Q: What is the target, and where is the site?

A: It is the sulfur carrier subunit of molybdopterin synthase from an unclassified Gemmatimonadaceae bacterium. The site spans an exposed strand face, neighbouring loops and the C-terminal tail.

Q: The target sequence is: MTPSVKHRVQLFASWSDTLGPEVEVELPAGARVADLLETLETQAKSKSITPLPRPSVALNQRYAKPDAVLAAGDEIAIIPPVAGG

The starting binder, a nanobody numbered sequentially along its chain, is: QVQLQESGGGLVQPGGSLRLSCAASGRTFGIDAMSWFRQAPGKEREFVAVALSERGMTFYADSVQGRFTVSRDDAKNTVYLQMNSLKPEDTAVYYCAISFELGSGGYGAYWGQGTQVTVSA

Co-folded model of the target and the binder:
């Protein structure tokens, strides 16, 4: 049995409009940023048919890669990507 | 159409400070993020800082946290980067960017042409 960790996630813009400005997501210990995003995308699809823009993630006010590991107590934010077309 | 123009770059000694500005023109409503990137010689462009319109939130790269402060003046569509305690490794061309949500579920972005910052004795 893998222990679970509850993560508080700040959301912005249309993500916040869809899921609220802050959500709590429970994931197995050792989960990565990519796992968090998958969970949030699933929750968002259940609430809206309009596609949400693909976000970036900040951990402790720093941009995080999808393979970064989430730790208990991390400050997590789903933010607009700044790199784009 | 949006145009971005950076200013405030220059030559400074280690430990010094510079303040960069970037003004957006061409009627920019709905800008979600105003940000700074930099590219040093021989390196990939890297994120420096971002200021979001919502809740006044700011986020930074690890290498600049505590030394750089990003801010924005929405009345002027301008983003600033106050750079303190500059180090030689901060030498780079600094680019500003703005991003905004598209109705199709993506992000659009516009980039400036860059301003050189050189930190050298």
């Amino acid at each position: 049995m893998t222990p679970s960790v509850k993560h508080r996630v700040q959301l912005f813009a249309s993500w916040s409009d869809t899921l609220g400005p802050e959500v709590e997501v429970e994931l197995p210990a050792g989960a990565r940023v990519a796992d968090l995003l998958e969970t949030l995308e699933t929750q968002a699809k259940s609430k809206s048919i309009t596609p949400l823009p693909r976000p970036s993630v900040a951990l402790n006010q720093r941009y995080a890669k999808p393979d970064a590991v989430l730790a208990a107590g991390d400050e997590i934010a789903i933010i607009p990507p700044v790199a784009g077309g | 159409q949006v145009q971005l123009q950076e200013s405030g770059g220059g030559l400074v000694q280690p430990g010094g400070s510079l303040r960069l500005s970037c003004a957006a023109s061409g009627r920019t409503f709905g800008i979600d993020a105003m940000s700074w990137f930099r590219q040093a010689p021989g390196k990939e462009r890297e994120f420096v800082a971002v200021a979001l319109s919502e809740r006044g939130m700011t986020f930074y790269a690890d290498s600049v946290q505590g030394r750089f402060t990003v801010s924005r003046d929405d009345a002027k569509n301008t983003v600033y980067l106050q750079m303190n305690s500059l180090k030689p490794e901060d030498t780079a061309v600094y680019y500003c960017a703005i991003s905004f949500e598209l109705g199709s579920g993506g992000y659009g972005a516009y980039w400036g042409q860059g301003t050189q910052v050189t930190v050298s004795a």

How are changes assessed?

A: All structures, and all verdicts on whether binding improves, declines or holds, are computed rather than measured. Each candidate is built on the best design so far and compared with it.

Q: What comes of G to N at position 56 and M to R at 57 in CDR2, with F to Y at 100 in CDR3?

A: The candidate ranks better, and all three are kept. Like methionine, R57 lies against target F12, but it adds a hydrogen bond to target Q10 and a salt bridge to E75. That may explain the gain, though it is not isolated. Positions 56 and 100 make no lasting contact before or after.

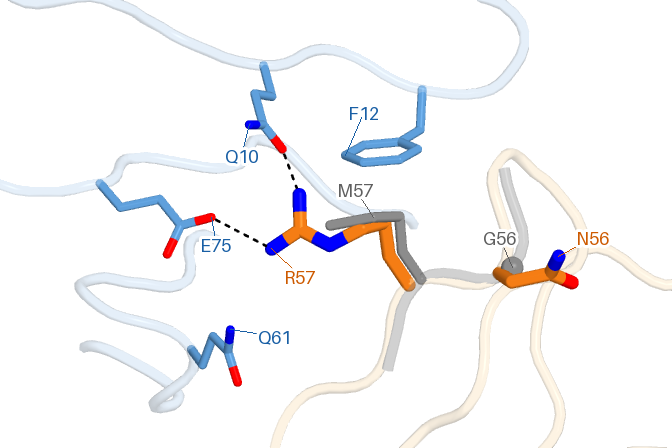
M to R at 57 and G to N at 56 near target Q10, F12, Q61 and E75, with old side chains gray, new ones orange and the target blue. Each close-up shows one of several predicted models, with close polar atoms joined by dashes; some don't hold up in repeat predictions, and the text doesn't count them.

Q: And G to E at position 105 in CDR3?

A: Predicted binding is essentially unchanged, so glycine stays. It only brushes target P51 through R54, and glutamate finds no stable partner.

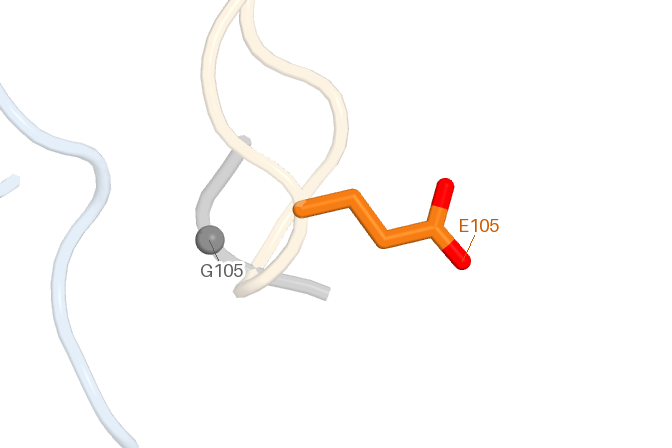
G to E at 105, with no target residue near enough to show.

Q: What about D to N at position 32 in CDR1, with G to D at 106 in CDR3?

A: This is expected to be a stronger binder, and both carry forward. Position 32 leaves target P80 and grazes A13, while 106 loses a faint touch on target P53. Binder F59 gains target Y63, and binder D62 stops packing against R62. These shifts do not clearly explain the gain.

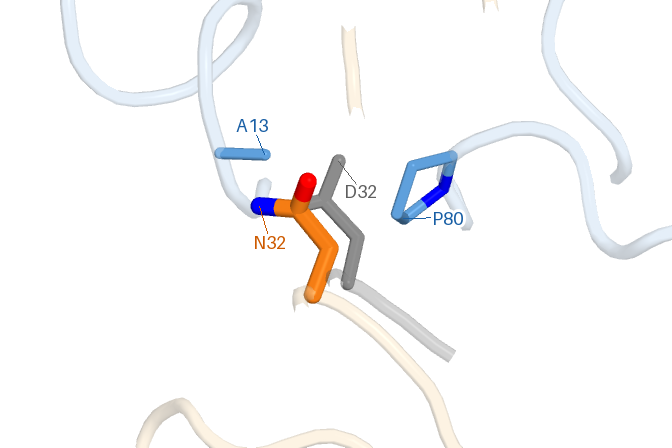
D to N at 32, with target A13 and P80.

Q: Suppose R to V at position 55, R to L at 57 and Y to V at 107?

A: It ranks far worse, with no reliable bound structure. Previously, R55 hydrogen-bonds to the backbone of target L11 and P21, R57 pairs with target E75, and Y107 rests on target P81. Hydrocarbon side chains cannot replace the arginines' polar bonds, one possible cause.

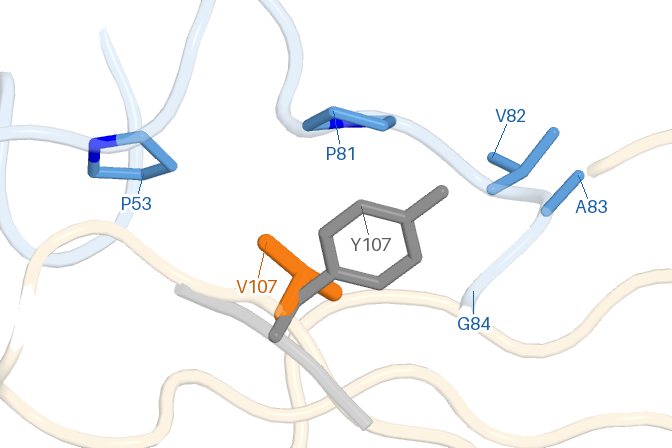
Y to V at 107, with target P53 and P81 through G84.

Q: How about V to Y at position 50 in CDR2, G to D at 105 and Y to I at 107?

A: Predicted binding is much weaker, and the binder's placement is uncertain. V50 fits against target Y63 and V82, where tyrosine may be too bulky. The changes at 105 and 107, near target P53 and P81, could also contribute.

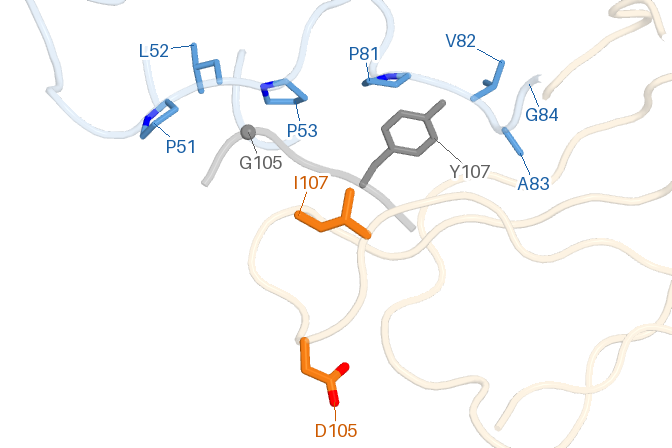
Y to I at 107 and G to D at 105, overlaid on the earlier pose, with target P51 through P53 and P81 through G84.

Q: What does G to I at position 108 in CDR3 do?

A: It ranks better and is kept. Neither residue holds a target contact, so any explanation is indirect: a branched side chain might restrain the loop.

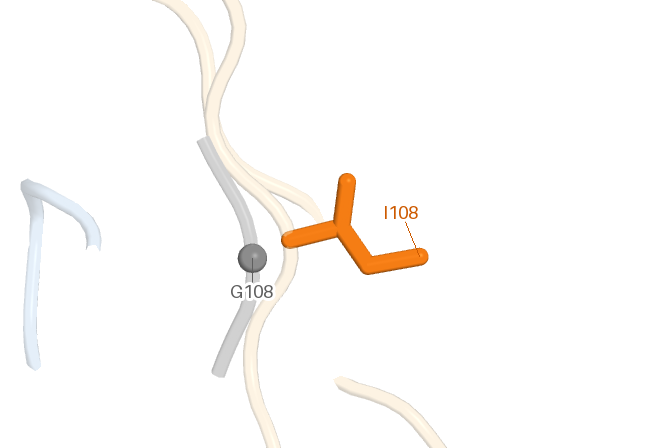
G to I at 108, with no target residue within drawing range.

Q: And E to Y at position 54 in CDR2?

A: A much weaker binder is expected, with no dependable pose. E54 lies against target F12 and hydrogen-bonds to the backbone of A13. A bulky, uncharged ring probably cannot reproduce that arrangement.

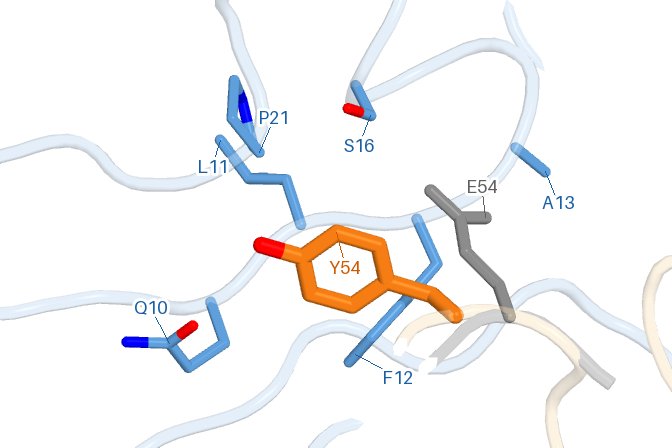
E to Y at 54, with target Q10 through A13, S16 and P21.

Q: What of A to E at position 33 in CDR1, V to L at 50 and R to T at 57?

A: The candidate ranks far worse. E33 meets target P80, where alanine only skims V82. L50 loosens valine's hold on target Y63 and V82, and T57 keeps target F12 but loses the bond to Q10. Any of these could contribute.

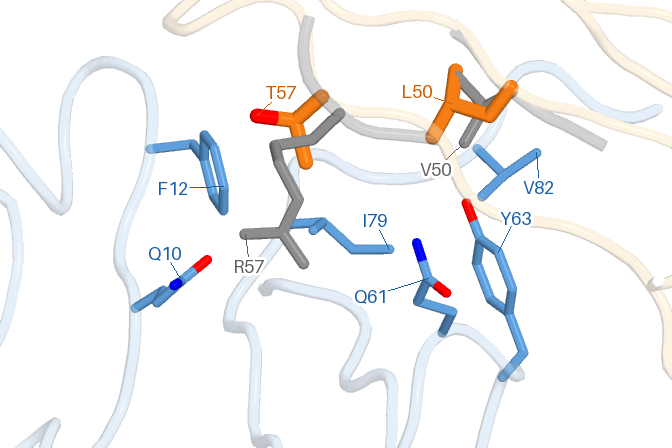
R to T at 57 and V to L at 50, with target Q10, F12, Q61, Y63, I79 and V82.

Q: And V to F at position 50 alone?

A: Predicted binding is far weaker. The ring keeps target V82 and reaches I79 and P80, but gives up Y63. Binder T58 loses its backbone bond to target Q61, and binder F59 loses target F12 and Y63. The extra bulk seems to displace neighbouring contacts.

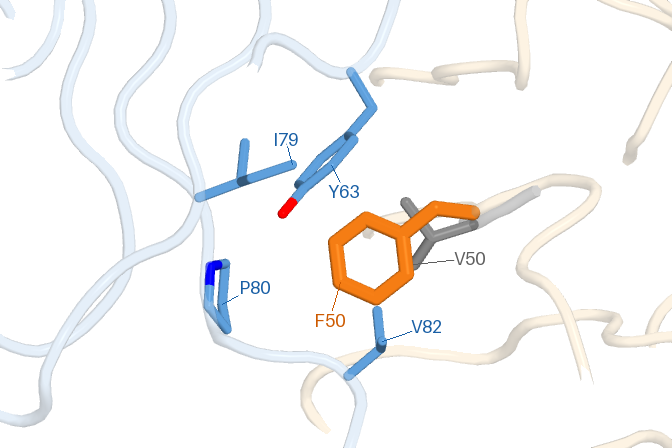
V to F at 50, with target Y63, I79, P80 and V82.

Q: What follows from L to Q at position 52 in CDR2, with A to S at 109 in CDR3?

A: It ranks much worse, and no convincing complex emerges. L52 sits on target F12 and I79, and A109 on target A83. Both changes put polar groups against nonpolar surface, a plausible cost.

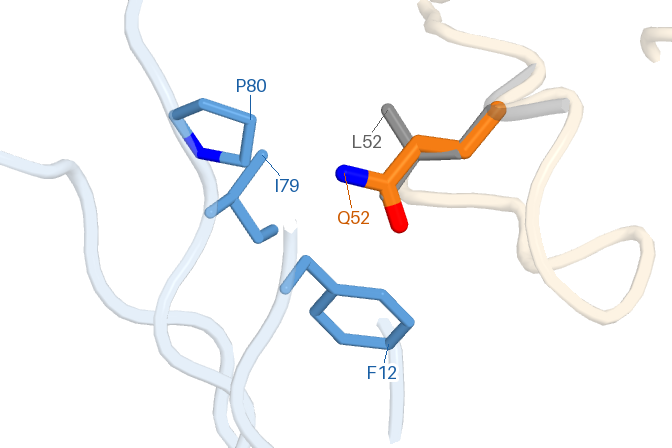
L to Q at 52, overlaid on the earlier pose, with target F12, I79 and P80.

Q: What about G to R at position 105 with Y to D at 107?

A: Predicted binding is stronger, and both are kept. R105 has no lasting contact. Tyrosine covers target P53, P80 and P81, whereas D107 meets G84. Binder L102 now settles on target A13, P80 and V82, although binder L52 loses target I79 and binder E101 its bond to target S14. Removing the ring may let CDR3 repack around leucine.

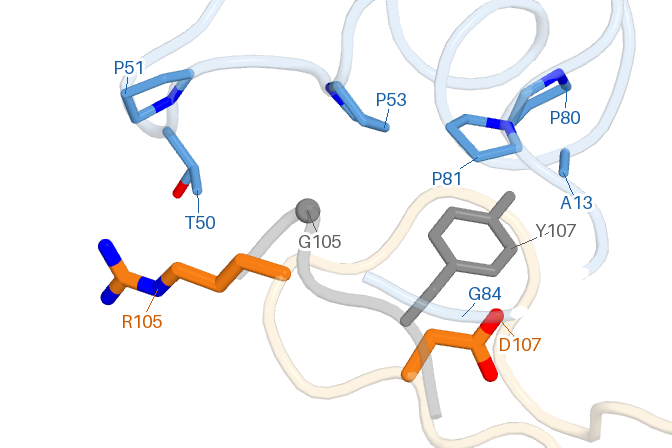
Y to D at 107 and G to R at 105, with target A13, T50, P51, P53, P80, P81 and G84.

Q: Then L to N at position 102, R to E at 105 and D to F at 107?

A: This ranks far worse. F107 moves from target G84 onto P80 through V82, but N102 loses leucine's contacts and binder V50 loses target V82. Position 105 remains unengaged. The ring apparently cannot make up the losses.

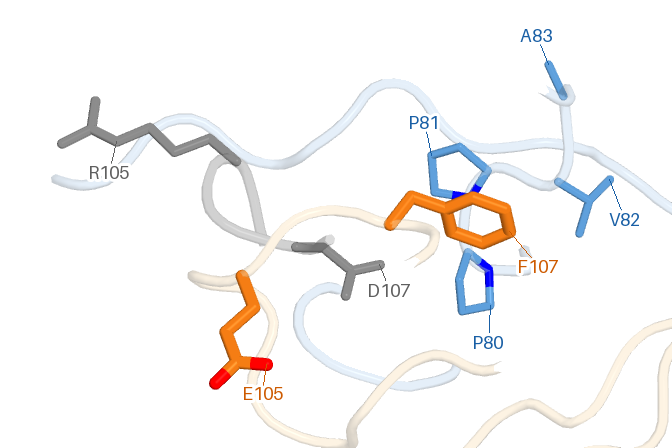
D to F at 107 and R to E at 105, with target P80 through A83.

Q: And T to L at position 58 in CDR2, with L to I at 102?

A: It is expected to be a much weaker binder. L58 keeps the backbone bond to target Q61 but lacks threonine's hydrogen-bonding hydroxyl. I102 loses target A13, P80 and V82, and binder A109 and W111 leave target A83. Shape may matter at 102, though the changes are not separated.

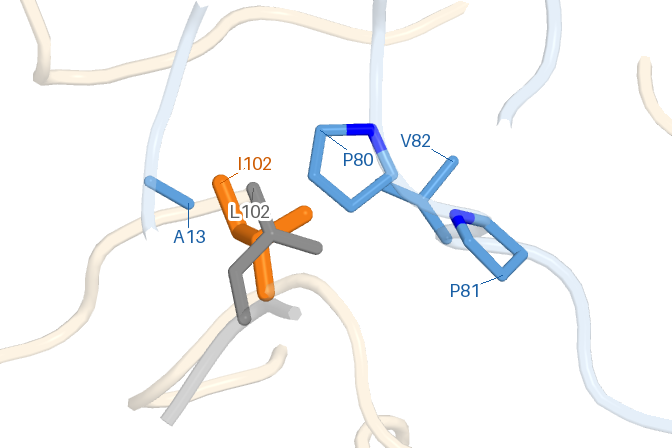
L to I at 102, with target A13 and P80 through V82.

Q: How about L to I at position 52, with A to Y at 109?

A: The candidate ranks much worse. I52 adds target I79 and P80 to F12, and Y109 trades target A83 for a hydrogen bond to the P81 backbone. However, binder V50 loses target V82 and binder T58 its bonds to target Q61, suggesting that the new contacts unseat the binder.

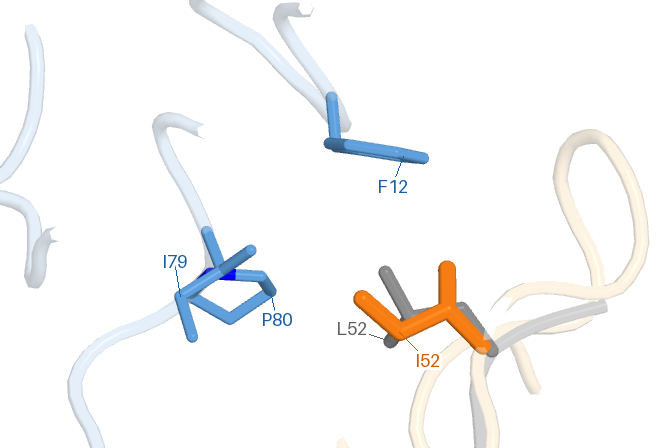
L to I at 52, with target F12, I79 and P80.

Q: What of E to F at position 54, G to L at 103 and D to Y at 107?

A: Predicted binding is far weaker, with no trustworthy pose. Phenylalanine cannot make glutamate's bond to target A13, echoing tyrosine at 54. Added bulk may also disturb the backbone bond from G103 to target S14, or the contact of D107 with target G84.

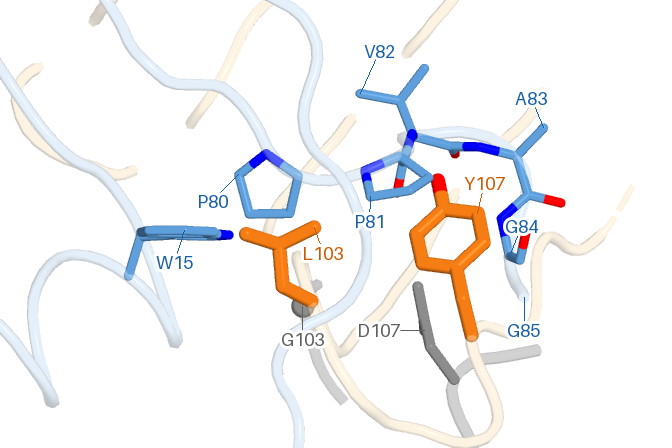
G to L at 103 and D to Y at 107, overlaid on the earlier pose, with target W15 and P80 through G85.

Q: And L to K at position 102 alone?

A: It ranks far worse. Lysine leaves target A13, P80 and V82, probably because its charge suits that nonpolar patch poorly. Binder D106 picks up target S14 and P80, but binder G103 loses its bond to S14.

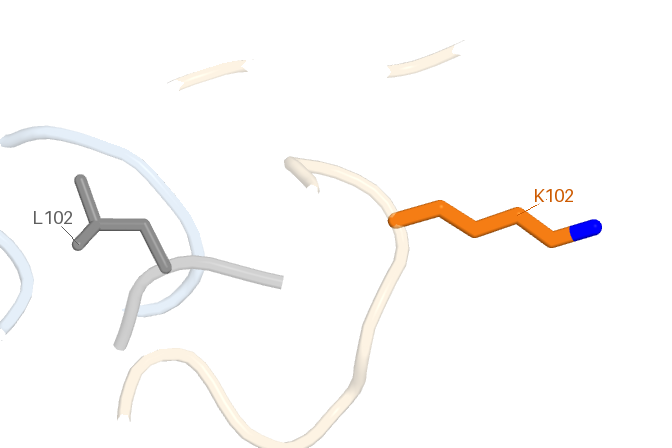
L to K at 102, with no target residue close enough to appear.

Q: Which design is best overall?

A: The one completed by R105 and D107, which also carries N32, N56, R57, Y100, D106 and I108. It ranks far better than the start, with a confidently predicted interface: QVQLQESGGGLVQPGGSLRLSCAASGRTFGINAMSWFRQAPGKEREFVAVALSERNRTFYADSVQGRFTVSRDDAKNTVYLQMNSLKPEDTAVYYCAISYELGSRDDIAYWGQGTQVTVSA

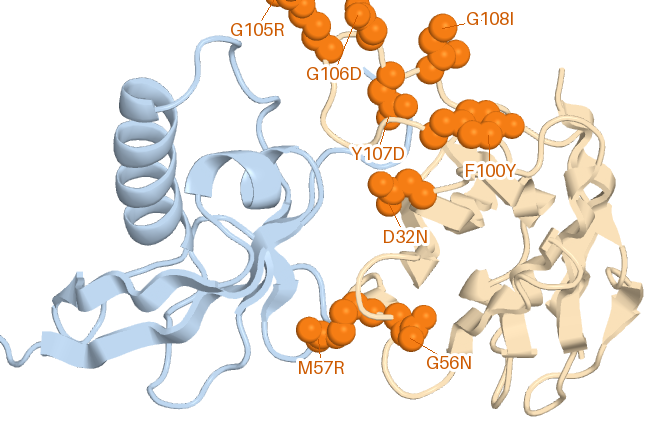
The final complex, target pale blue and binder pale orange, with changed side chains as orange spheres.

Q: What does this target want from a binder?

A: The predictions favor a close nonpolar fit along the target's tail: compact V50 on V82, L102 on A13, P80 and V82, and small A109 on A83. Binder F37, F47 and W111 support that fit and F59 covers the strand face, though these go unvaried.

Around target F12, they favor L52 beside long polar side chains: E54 and R55 bonding to target backbone, and R57 reaching target Q10 and E75. Binder T58 adds bonds to target Q61. They also favor I108, and D107 paired with R105, although much of this evidence comes from combined changes.

The clearest things to avoid are aromatic rings at binder positions 50 and 54, and a positive charge at 102. New contacts seem to help little when they displace established ones.